The target was the MGS-like domain of the carbamoyl phosphate synthase large chain from Methanosarcina barkeri.

Target sequence: NVLPLTGKVFLSIRNADKTELVDVAKKLQAAGLELMGTEGTVNYLARHGVFMDVVKKVHDGSPNVIDMMRRDEVDLIINTPTSKQSRRDGSRIRRAAVDFKVPYITTMQAAIAAAAAIETMKKGEELTIKSINEYHKEMEN

Starting nanobody, numbered sequentially along its chain: QLQLVESGGGLVQAGGSMRLSCAASRNVDRYYVGWHRQAPGKQRELVAKIFKDKTVYADSVKGRFTISRDNTKNTVYLQMNSLKVEDTAVYYCAAGKNPFYVSYWGQGTQVTVSS

Computed backbone of the complex, before any changes:
């Protein structure tokens, strides 16, 4: 599964995992990714200064993350459900993610690793761009 | 799924110019889009890449080729000037959400530069 360095990330994070969520969200935004999430996740992050769009839970109707995938408006999904209903939503989301080839992450440990990997790859991209720009400036002098 | 269709290839004399177009089936504002080429017997190589207002070029084409985009038409262009016989290749449009991996390829368009 290839992690995106551009596009939109859906977040739906269980309460037990929210302690680490702020740092993950900040790293994703700093890399230039746009965030969206379910109400509980969005409200939690807003209290910590991270703002994003609200998307309905799958069982609450449309538009939800599955609709967003169909529209090519989700590039990474991080979903850590614990309730029976949220696990049923998670199964539907996972099936859709396979169909639409969207990377799907289900644990906070994996989310932390993904955010770190995206951060590292984004720094590599910037260094490559700087090297090319530096070369062009040298040639112009 | 994103579909990419190249056009504009053909025969051109050395020193001439040609513009390739890559039409995308949907908006590609959030995609890294680029051109790769494959000459006979060689590996496919990156020619140019664009993401937003940032561009990257292979050393062999710097100063001669320009990549640009028109987001209102979902189209990415490769303007090729001062063409050389060495530029002869099949040119492929490529796109992805990660600058280090290509997720979608076009079918390619042949560019032949004659001396």
């Amino acid at each position: 599964n290839v992690l995106p360095l551009t596009g939109k990330v859906f977040l739906s994070i269980r309460n037990a995992d929210k302690t680490e969520l702020v740092d993950v969200a900040k790293k994703l935004q700093a890399a230039g990714l746009e965030l969206m999430g379910t109400e509980g996740t969005v409200n939690y992050l807003a209290r910590h200064g991270v703002f994003m769009d609200v998307v309905k839970k799958v069982h609450d109707g449309s538009p939800n993350v599955i609709d967003m995938m169909r529209r090519d408006e989700v590039d990474l999904i991080i979903n850590t459900p614990t309730s029976k209903q949220s696990r049923r939503d998670g199964s539907r989301i996972r099936r859709a993610a396979v169909d639409f080839k969207v990377p799907y992450i289900t644990t906070m440990q994996a989310a932390i690793a993904a955010a770190a990997a995206i951060e590292t790859m984004k720094k590599g991209e910037e260094l490559t761009i700087k090297s090319i720009n530096e070369y062009h400036k040298e040639m112009e002098n | 799924q994103l579909q990419l269709v190249e056009s504009g290839g053909g025969l051109v004399q050395a020193g001439g110019s040609m513009r390739l177009s890559c039409a995308a089936s949907r908006n590609v504002d959030r995609y890294y889009v680029g051109w790769h080429r494959q000459a006979p017997g060689k590996q496919r190589e990156l020619v140019a890449k664009i993401f937003k207002d940032k561009t990257v070029y292979a050393d062999s084409v710097k100063g001669r080729f320009t990549i640009s985009r028109d987001n209102t038409k979902n189209t990415v262009y490769l303007q090729m000037n001062s063409l050389k016989v060495e530029d002869t290749a099949v040119y492929y449009c490529a796109a992805g959400k990660n600058p280090f991996y290509v997720s979608y390829w076009g079918q390619g368009t042949q560019v032949t530069v004659s001396s």

All structures here were computed, and every statement about binding rests on a prediction rather than a measurement.

## Trial 1: position 51

Valine in place of the binder's Phe51, in CDR2, was predicted to be harmless but no improvement. The smaller side chain still rested against target Thr6, suggesting that this contact needed no aromatic ring. The starting design was kept.

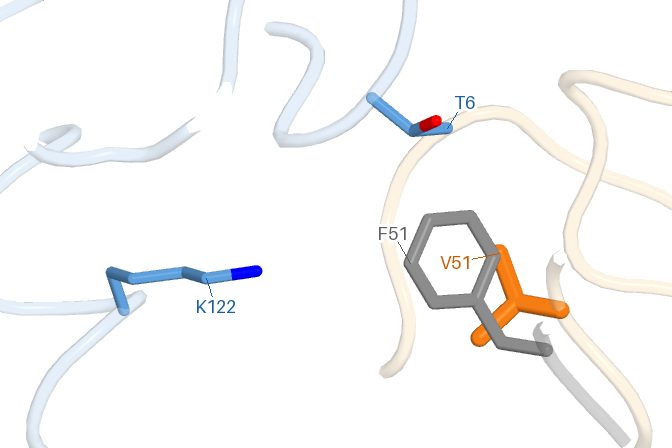
Valine (orange) in place of Phe51 (gray), with target Thr6 and Lys122 (blue). Here and below, any dashes link polar atoms that lie close in one sampled model; the text follows the consensus of the predictions, so the two can differ.

## Trial 2: position 54

Arginine in place of Lys54, in CDR2, left predicted affinity about the same. The lysine had no lasting partner, whereas arginine formed a salt bridge with target Glu126. It also approached the target's positively charged Lys122, which may have offset the attraction. The replacement was not kept.

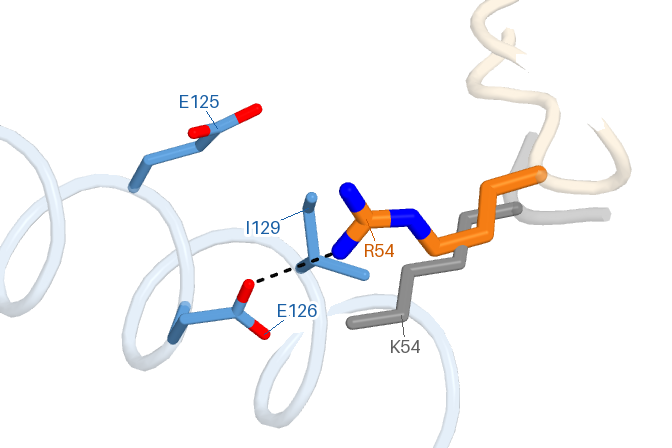
Arginine in place of Lys54, with target Glu125, Glu126 and Ile129.

## Trial 3: positions 32 and 51

Isoleucine in place of Tyr32, in CDR1, together with arginine in place of Phe51, was expected to reduce affinity greatly. Both original rings had touched target Thr6, and the tyrosine had also hydrogen-bonded to target Lys122 and Glu125. Isoleucine cannot make those bonds, but without a reliable model of the complex, neither replacement could be singled out. Both were dropped.

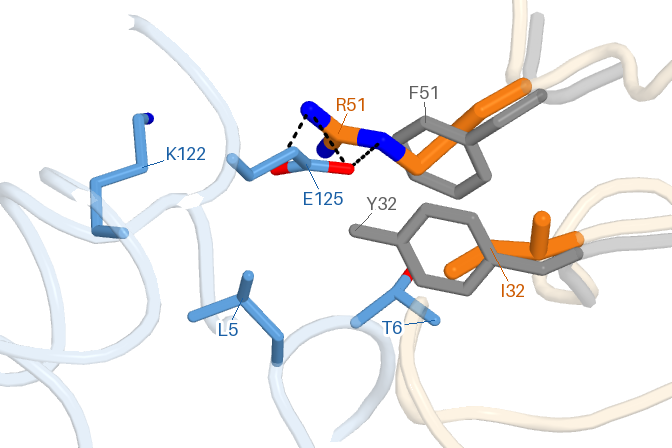
Isoleucine in place of Tyr32 and arginine in place of Phe51, with target Thr6, Lys122 and Glu125.

## Trial 4: positions 51 and 98

With leucine in place of Phe51 and serine in place of Asn98, predicted affinity decreased sharply, and the pair was discarded. The CDR3 asparagine had touched target Val2 and hydrogen-bonded to the backbone of target Leu3. Since position 51 had tolerated valine, the shorter reach of serine was the likelier cause, although the binder's placement was too uncertain to tell.

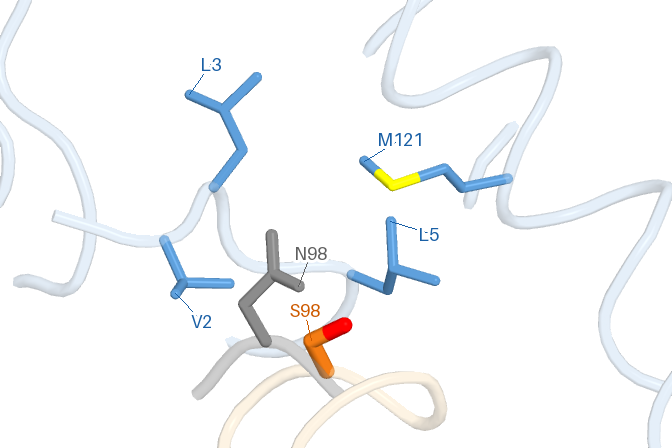
Serine in place of Asn98, with target Val2, Leu3 and Leu5.

## Trial 5: position 32

Lysine in place of Tyr32 was predicted to be very harmful and was rejected. No dependable binding arrangement emerged. Lysine could in principle pair with target Glu125, but a flexible, charged chain apparently could not substitute for tyrosine's flat ring and hydroxyl.

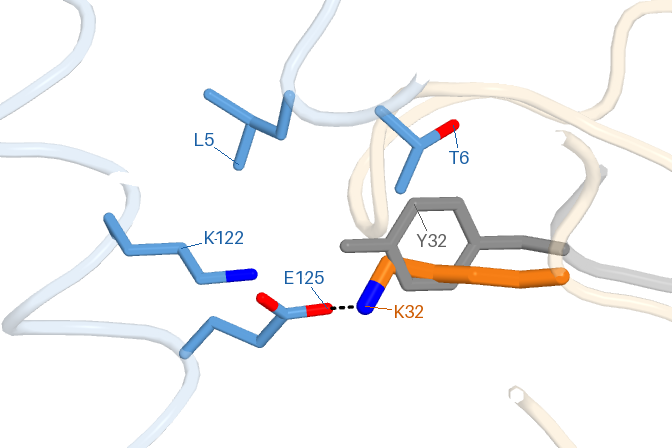
Lysine in place of Tyr32, with target Thr6, Lys122 and Glu125.

## Trial 6: position 98

Tryptophan in place of Asn98 was expected to hurt severely, so asparagine stayed. The new contacts could not be established, but a bulky indole may not have fitted where the small amide had bonded to the backbone of target Leu3.

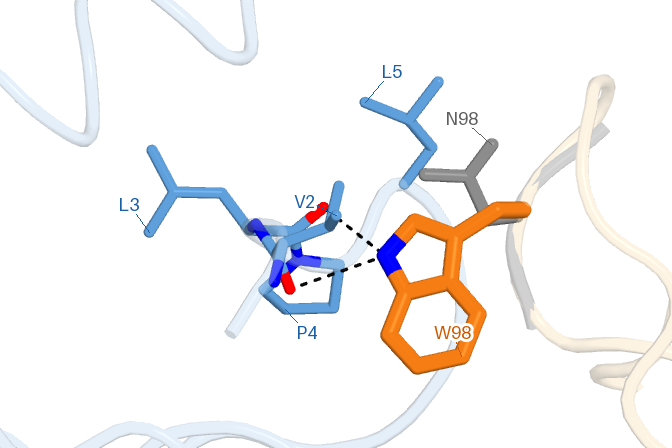
Tryptophan in place of Asn98, with target Val2 to Leu5 and the old binder overlaid on the new pose.

## Trial 7: positions 30, 97 and 100

Leucine in place of Arg30, arginine in place of Lys97 and arginine in place of Phe100 were together expected to reduce affinity. The binder shifted, and its CDR1 lost the salt bridge from position 30 to target Asp75. In CDR3, Arg97 preserved lysine's bridge to that aspartate, while Arg100 only grazed target Met121, giving up phenylalanine's packing there and against target Glu125. The causes could not be separated, and the set was dropped.

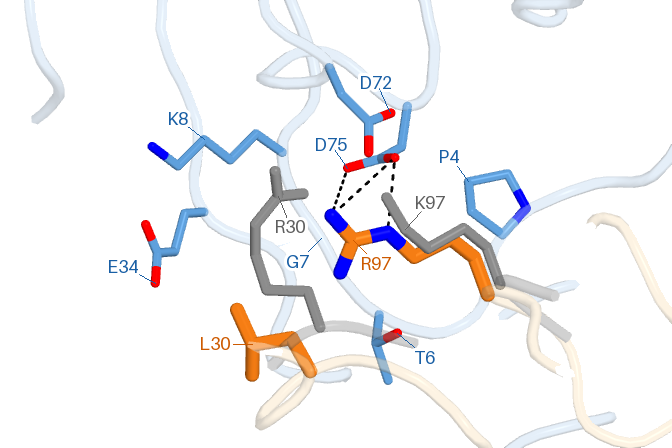
Arginine in place of Lys97 and leucine in place of Arg30, with target Thr6, Lys8, Asp72 and Asp75.

## Trial 8: position 100

Predicted affinity decreased with tryptophan in place of Phe100. Phenylalanine had lain against target Met121 and Glu125, and the larger ring may have been hard to accommodate, though the model was too uncertain to show this. Phenylalanine was retained.

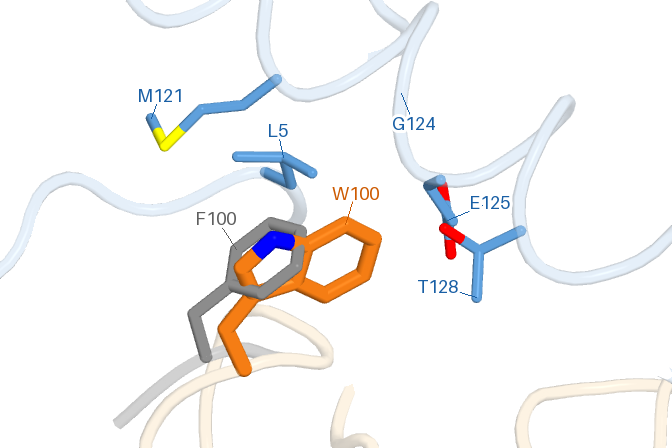
Tryptophan in place of Phe100, with target Leu5, Met121 and Glu125.

## Trial 9: positions 32 and 51

Histidine in place of Tyr32, combined with threonine in place of Phe51, was predicted to be very harmful. The complex could not be modelled reliably, and neither replacement was kept. Histidine is shorter than tyrosine and perhaps could not reach target Lys122 and Glu125, but threonine may have contributed too.

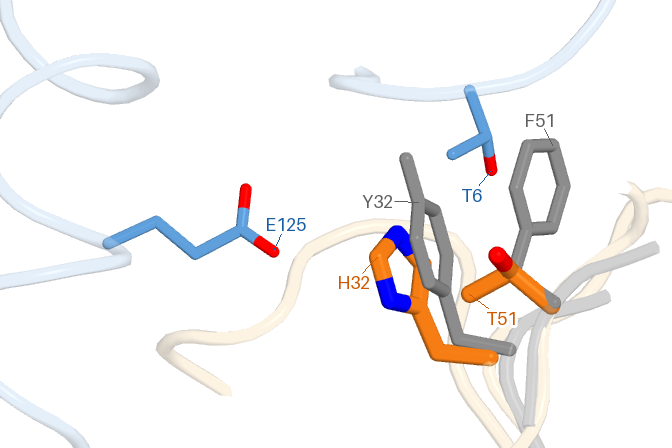
Histidine in place of Tyr32 and threonine in place of Phe51, with target Thr6 and Glu125 and the old binder overlaid on the new pose.

## Trial 10: position 30

Leucine in place of Arg30, on its own, was expected to enhance affinity and gave the best design so far. Leucine kept the backbone hydrogen bond to target Thr6 and the contact with Gly7, but lost arginine's bonds to target Asp72 and Asp75. Elsewhere, binder Lys54 met target Ile129. In this arrangement, removing a positive charge beside target Lys8 may have outweighed the losses. The result also implicated one or both CDR3 arginines in trial 7.

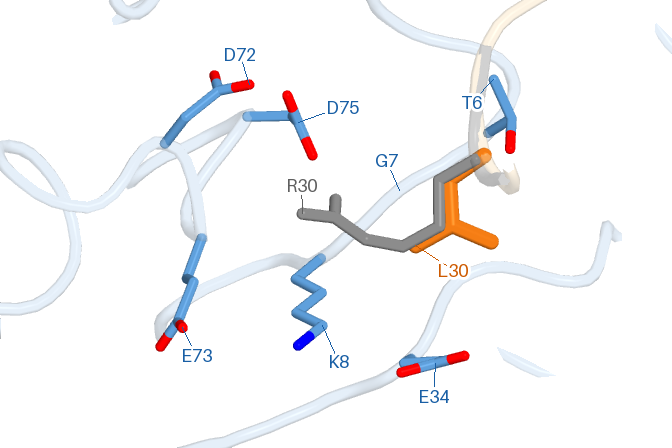
Leucine in place of Arg30, with target Thr6, Gly7, Lys8, Asp72 and Asp75.

## Trial 11: positions 26 and 100

Histidine in place of Arg26, in CDR1, and alanine in place of Phe100 were together expected to help slightly, and both were carried forward. Histidine made a hydrogen bond to target Asp72 instead of a salt bridge. As the binder moved, alanine lost the ring's packing and merely brushed target His136. These contacts did not explain the gain.

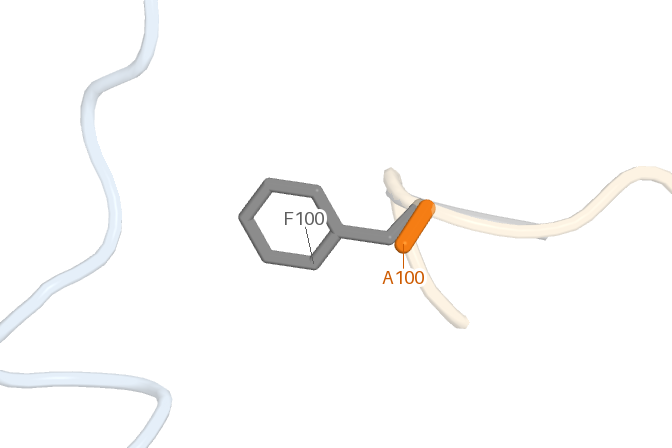
Alanine in place of Phe100, with the old binder overlaid on the new pose and no target residue near enough to draw.

## Trial 12: positions 51 and 100

Predicted affinity hardly changed with leucine in place of Phe51 and phenylalanine in place of Ala100, so neither was adopted. Leucine maintained the contact with target Thr6. The binder shifted again, and the restored ring only skimmed target Met121 without recovering its earlier packing.

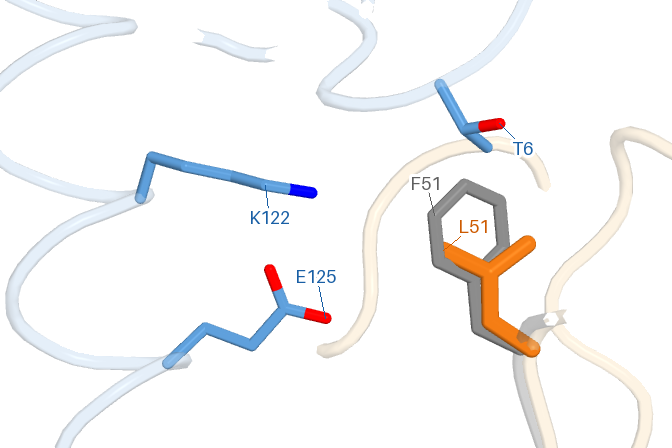
Leucine in place of Phe51, with target Thr6, Lys122 and Glu125 and the old binder overlaid on the new pose.

## Trial 13: positions 54, 99 and 100

With arginine in place of Lys54, phenylalanine in place of Pro99 and phenylalanine in place of Ala100, predicted affinity increased, making this the best design so far. Proline had touched target Leu5. In the repositioned binder, Phe99 lay against target Glu125, Thr128 and Ile129, while Phe100 covered target Leu5, Met121, Gly124 and Glu125. Binder Arg54 formed a salt bridge with target Glu126 and touched Ile129, although binder Leu30 lost most of its contact. The adjacent rings plausibly buried more of the target's helical surface, but no single replacement could be credited.

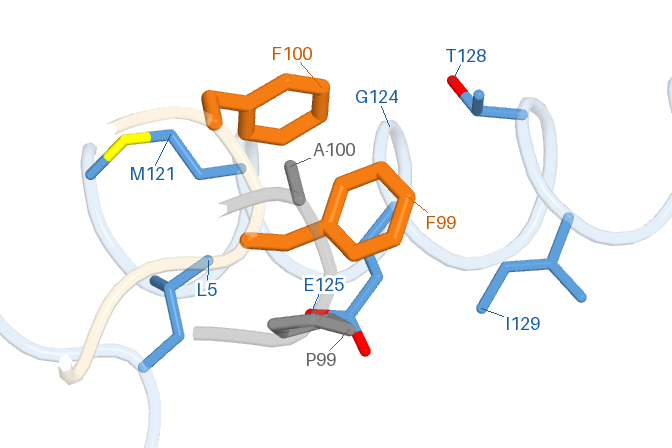
Phenylalanine in place of both Ala100 and Pro99, with target Leu5, Met121, Glu125, Thr128 and Ile129.

## Trial 14: position 101

Asparagine in place of Tyr101, in CDR3, was expected to hurt and was not kept. It still touched target Val2, but binder Asn98 no longer did, and binder Tyr32 lost its hydrogen bond to target Lys122. The ring may have helped hold the loops in position.

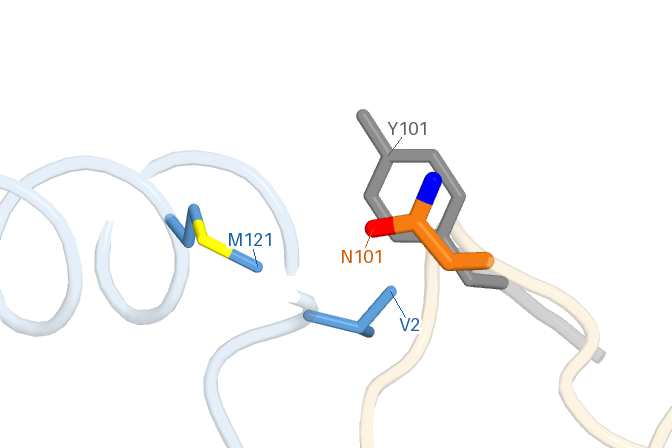
Asparagine in place of Tyr101, with target Val2 and Met121.

## Trial 15: positions 26, 97 and 99

Arginine in place of His26, arginine in place of Lys97 and histidine in place of Phe99 were expected to reduce affinity greatly. Binder Arg26 lacked histidine's hydrogen bond to target Asp72, His99 lost the contact with target Thr128, and Arg54 lost its bridge to target Glu126. A new salt bridge from Arg97 to target Asp72 apparently did not compensate. Individual effects remained unclear, and all were dropped.

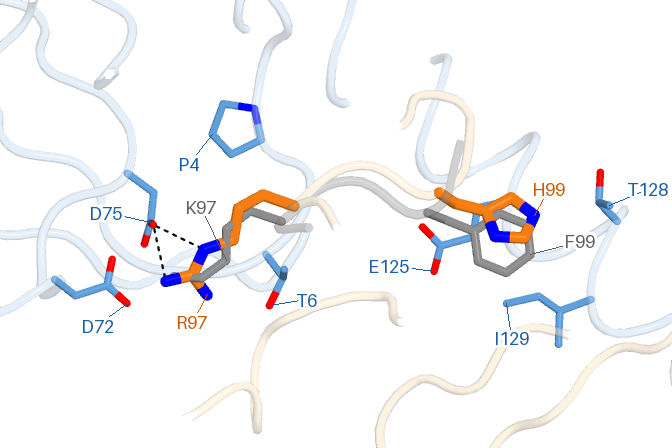
Arginine in place of Lys97 and histidine in place of Phe99, with target Asp72, Asp75, Glu125, Thr128 and Ile129.

## Trial 16: position 100

Histidine in place of Phe100 was predicted to be harmless, with no gain to carry forward. The more polar ring made only glancing contact with target Leu5 and Met121. Meanwhile binder Leu30 regained its hold on target Thr6, Gly7 and Lys8, possibly balancing the lost packing.

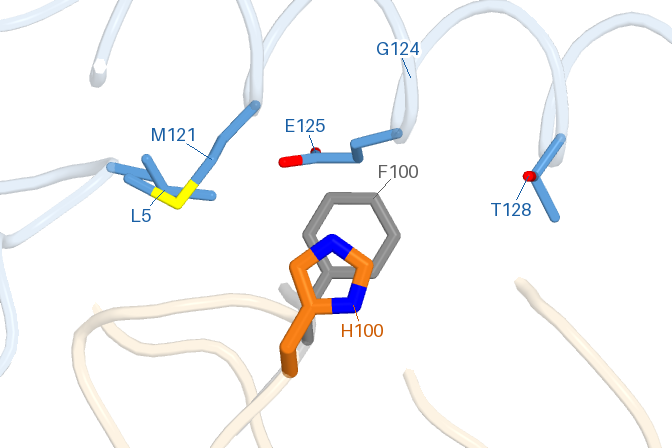
Histidine in place of Phe100, with target Leu5, Met121 and Glu125.

## Trial 17: positions 32 and 101

Predicted affinity decreased steeply with arginine in place of Tyr32 and leucine in place of Tyr101. No trustworthy complex emerged, and both tyrosines stayed. The first had engaged target Leu5, Thr6, Lys122 and Glu125, and the second target Val2. Given the earlier single replacements, either loss could have mattered.

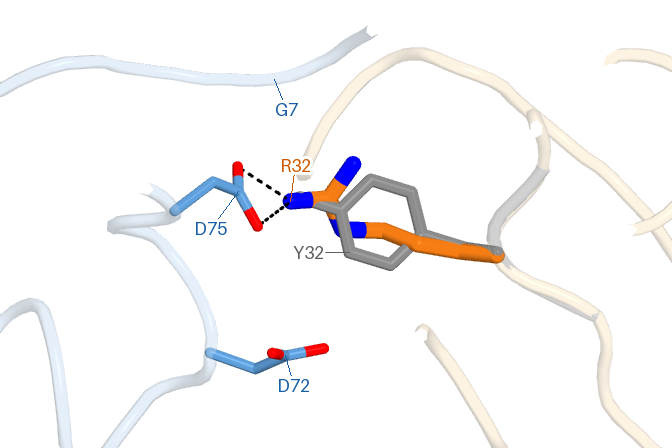
Arginine in place of Tyr32, with target Gly7, Asp72 and Asp75 and the old binder overlaid on the new pose.

## Trial 18: position 54

Tyrosine in place of Arg54 was expected neither to help nor to hurt, so arginine remained. Tyrosine kept the contact with target Ile129 and traded the salt bridge to target Glu126 for a hydrogen bond to Glu125, suggesting that charge was not essential here.

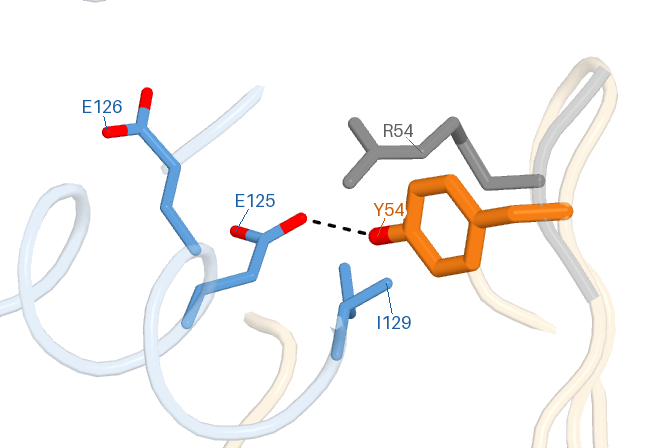
Tyrosine in place of Arg54, with target Glu125, Glu126 and Ile129.

## Trial 19: position 30

Arginine in place of Leu30 was predicted to be slightly helpful and was kept. Leucine had only grazed target Thr6, whereas arginine restored the backbone hydrogen bond there and the packing against target Gly7. It again sat near target Lys8, but now formed its salt bridge with target Glu34 instead of Asp75. That new partner may explain why the preference seen in trial 10 reversed.

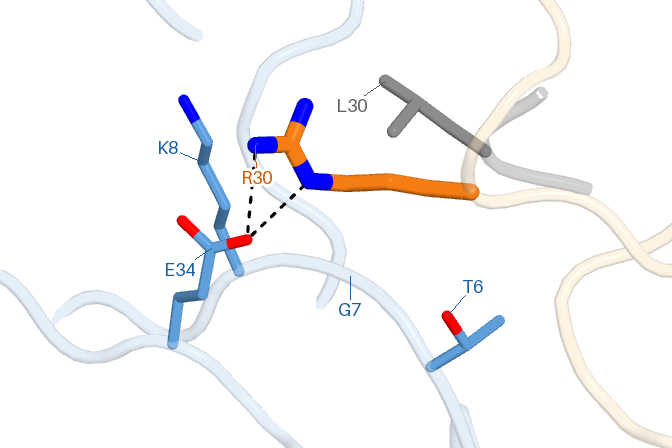
Arginine in place of Leu30, with target Thr6, Gly7, Lys8 and Glu34.

## What the predictions favored

The best design overall came from trial 19: QLQLVESGGGLVQAGGSMRLSCAASHNVDRYYVGWHRQAPGKQRELVAKIFKDRTVYADSVKGRFTISRDNTKNTVYLQMNSLKVEDTAVYYCAAGKNFFYVSYWGQGTQVTVSS

It differed from the start by histidine in place of Arg26, arginine in place of Lys54 and phenylalanine in place of Pro99. Its interface was modelled with confidence, and its predicted affinity was far higher.

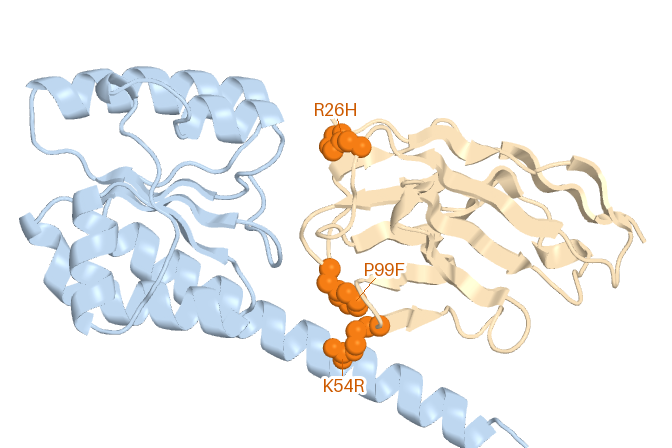
The final complex, with the target pale blue, the binder pale orange and side chains that differ from the start as orange spheres.

The predictions favored a binder that gripped both the target's N-terminal loop and its helical surface from Met121 to Ile129. Binder Tyr32 linked the two through its ring and hydroxyl. Along the loop, the preferred binder residues were a small amide at 98, tyrosine at 101 and lysine at 97, which bonded to the target's backbone and Asp75. On the helical surface, they were phenylalanines at 99 and 100, introduced together with arginine at 54, although histidine at 100 or tyrosine at 54 served about as well.

Binder position 51 tolerated smaller hydrophobic side chains, His26 supplied a hydrogen bond to target Asp72, and the choice of leucine or arginine at 30 depended on the rest of the design. The predictions argued against replacing Tyr32, placing tryptophan at 98 or 100, or shrinking Tyr101 to asparagine. Arginine at 97 or 100, serine at 98 and histidine at 99 also warranted caution, though they were tried only in combinations.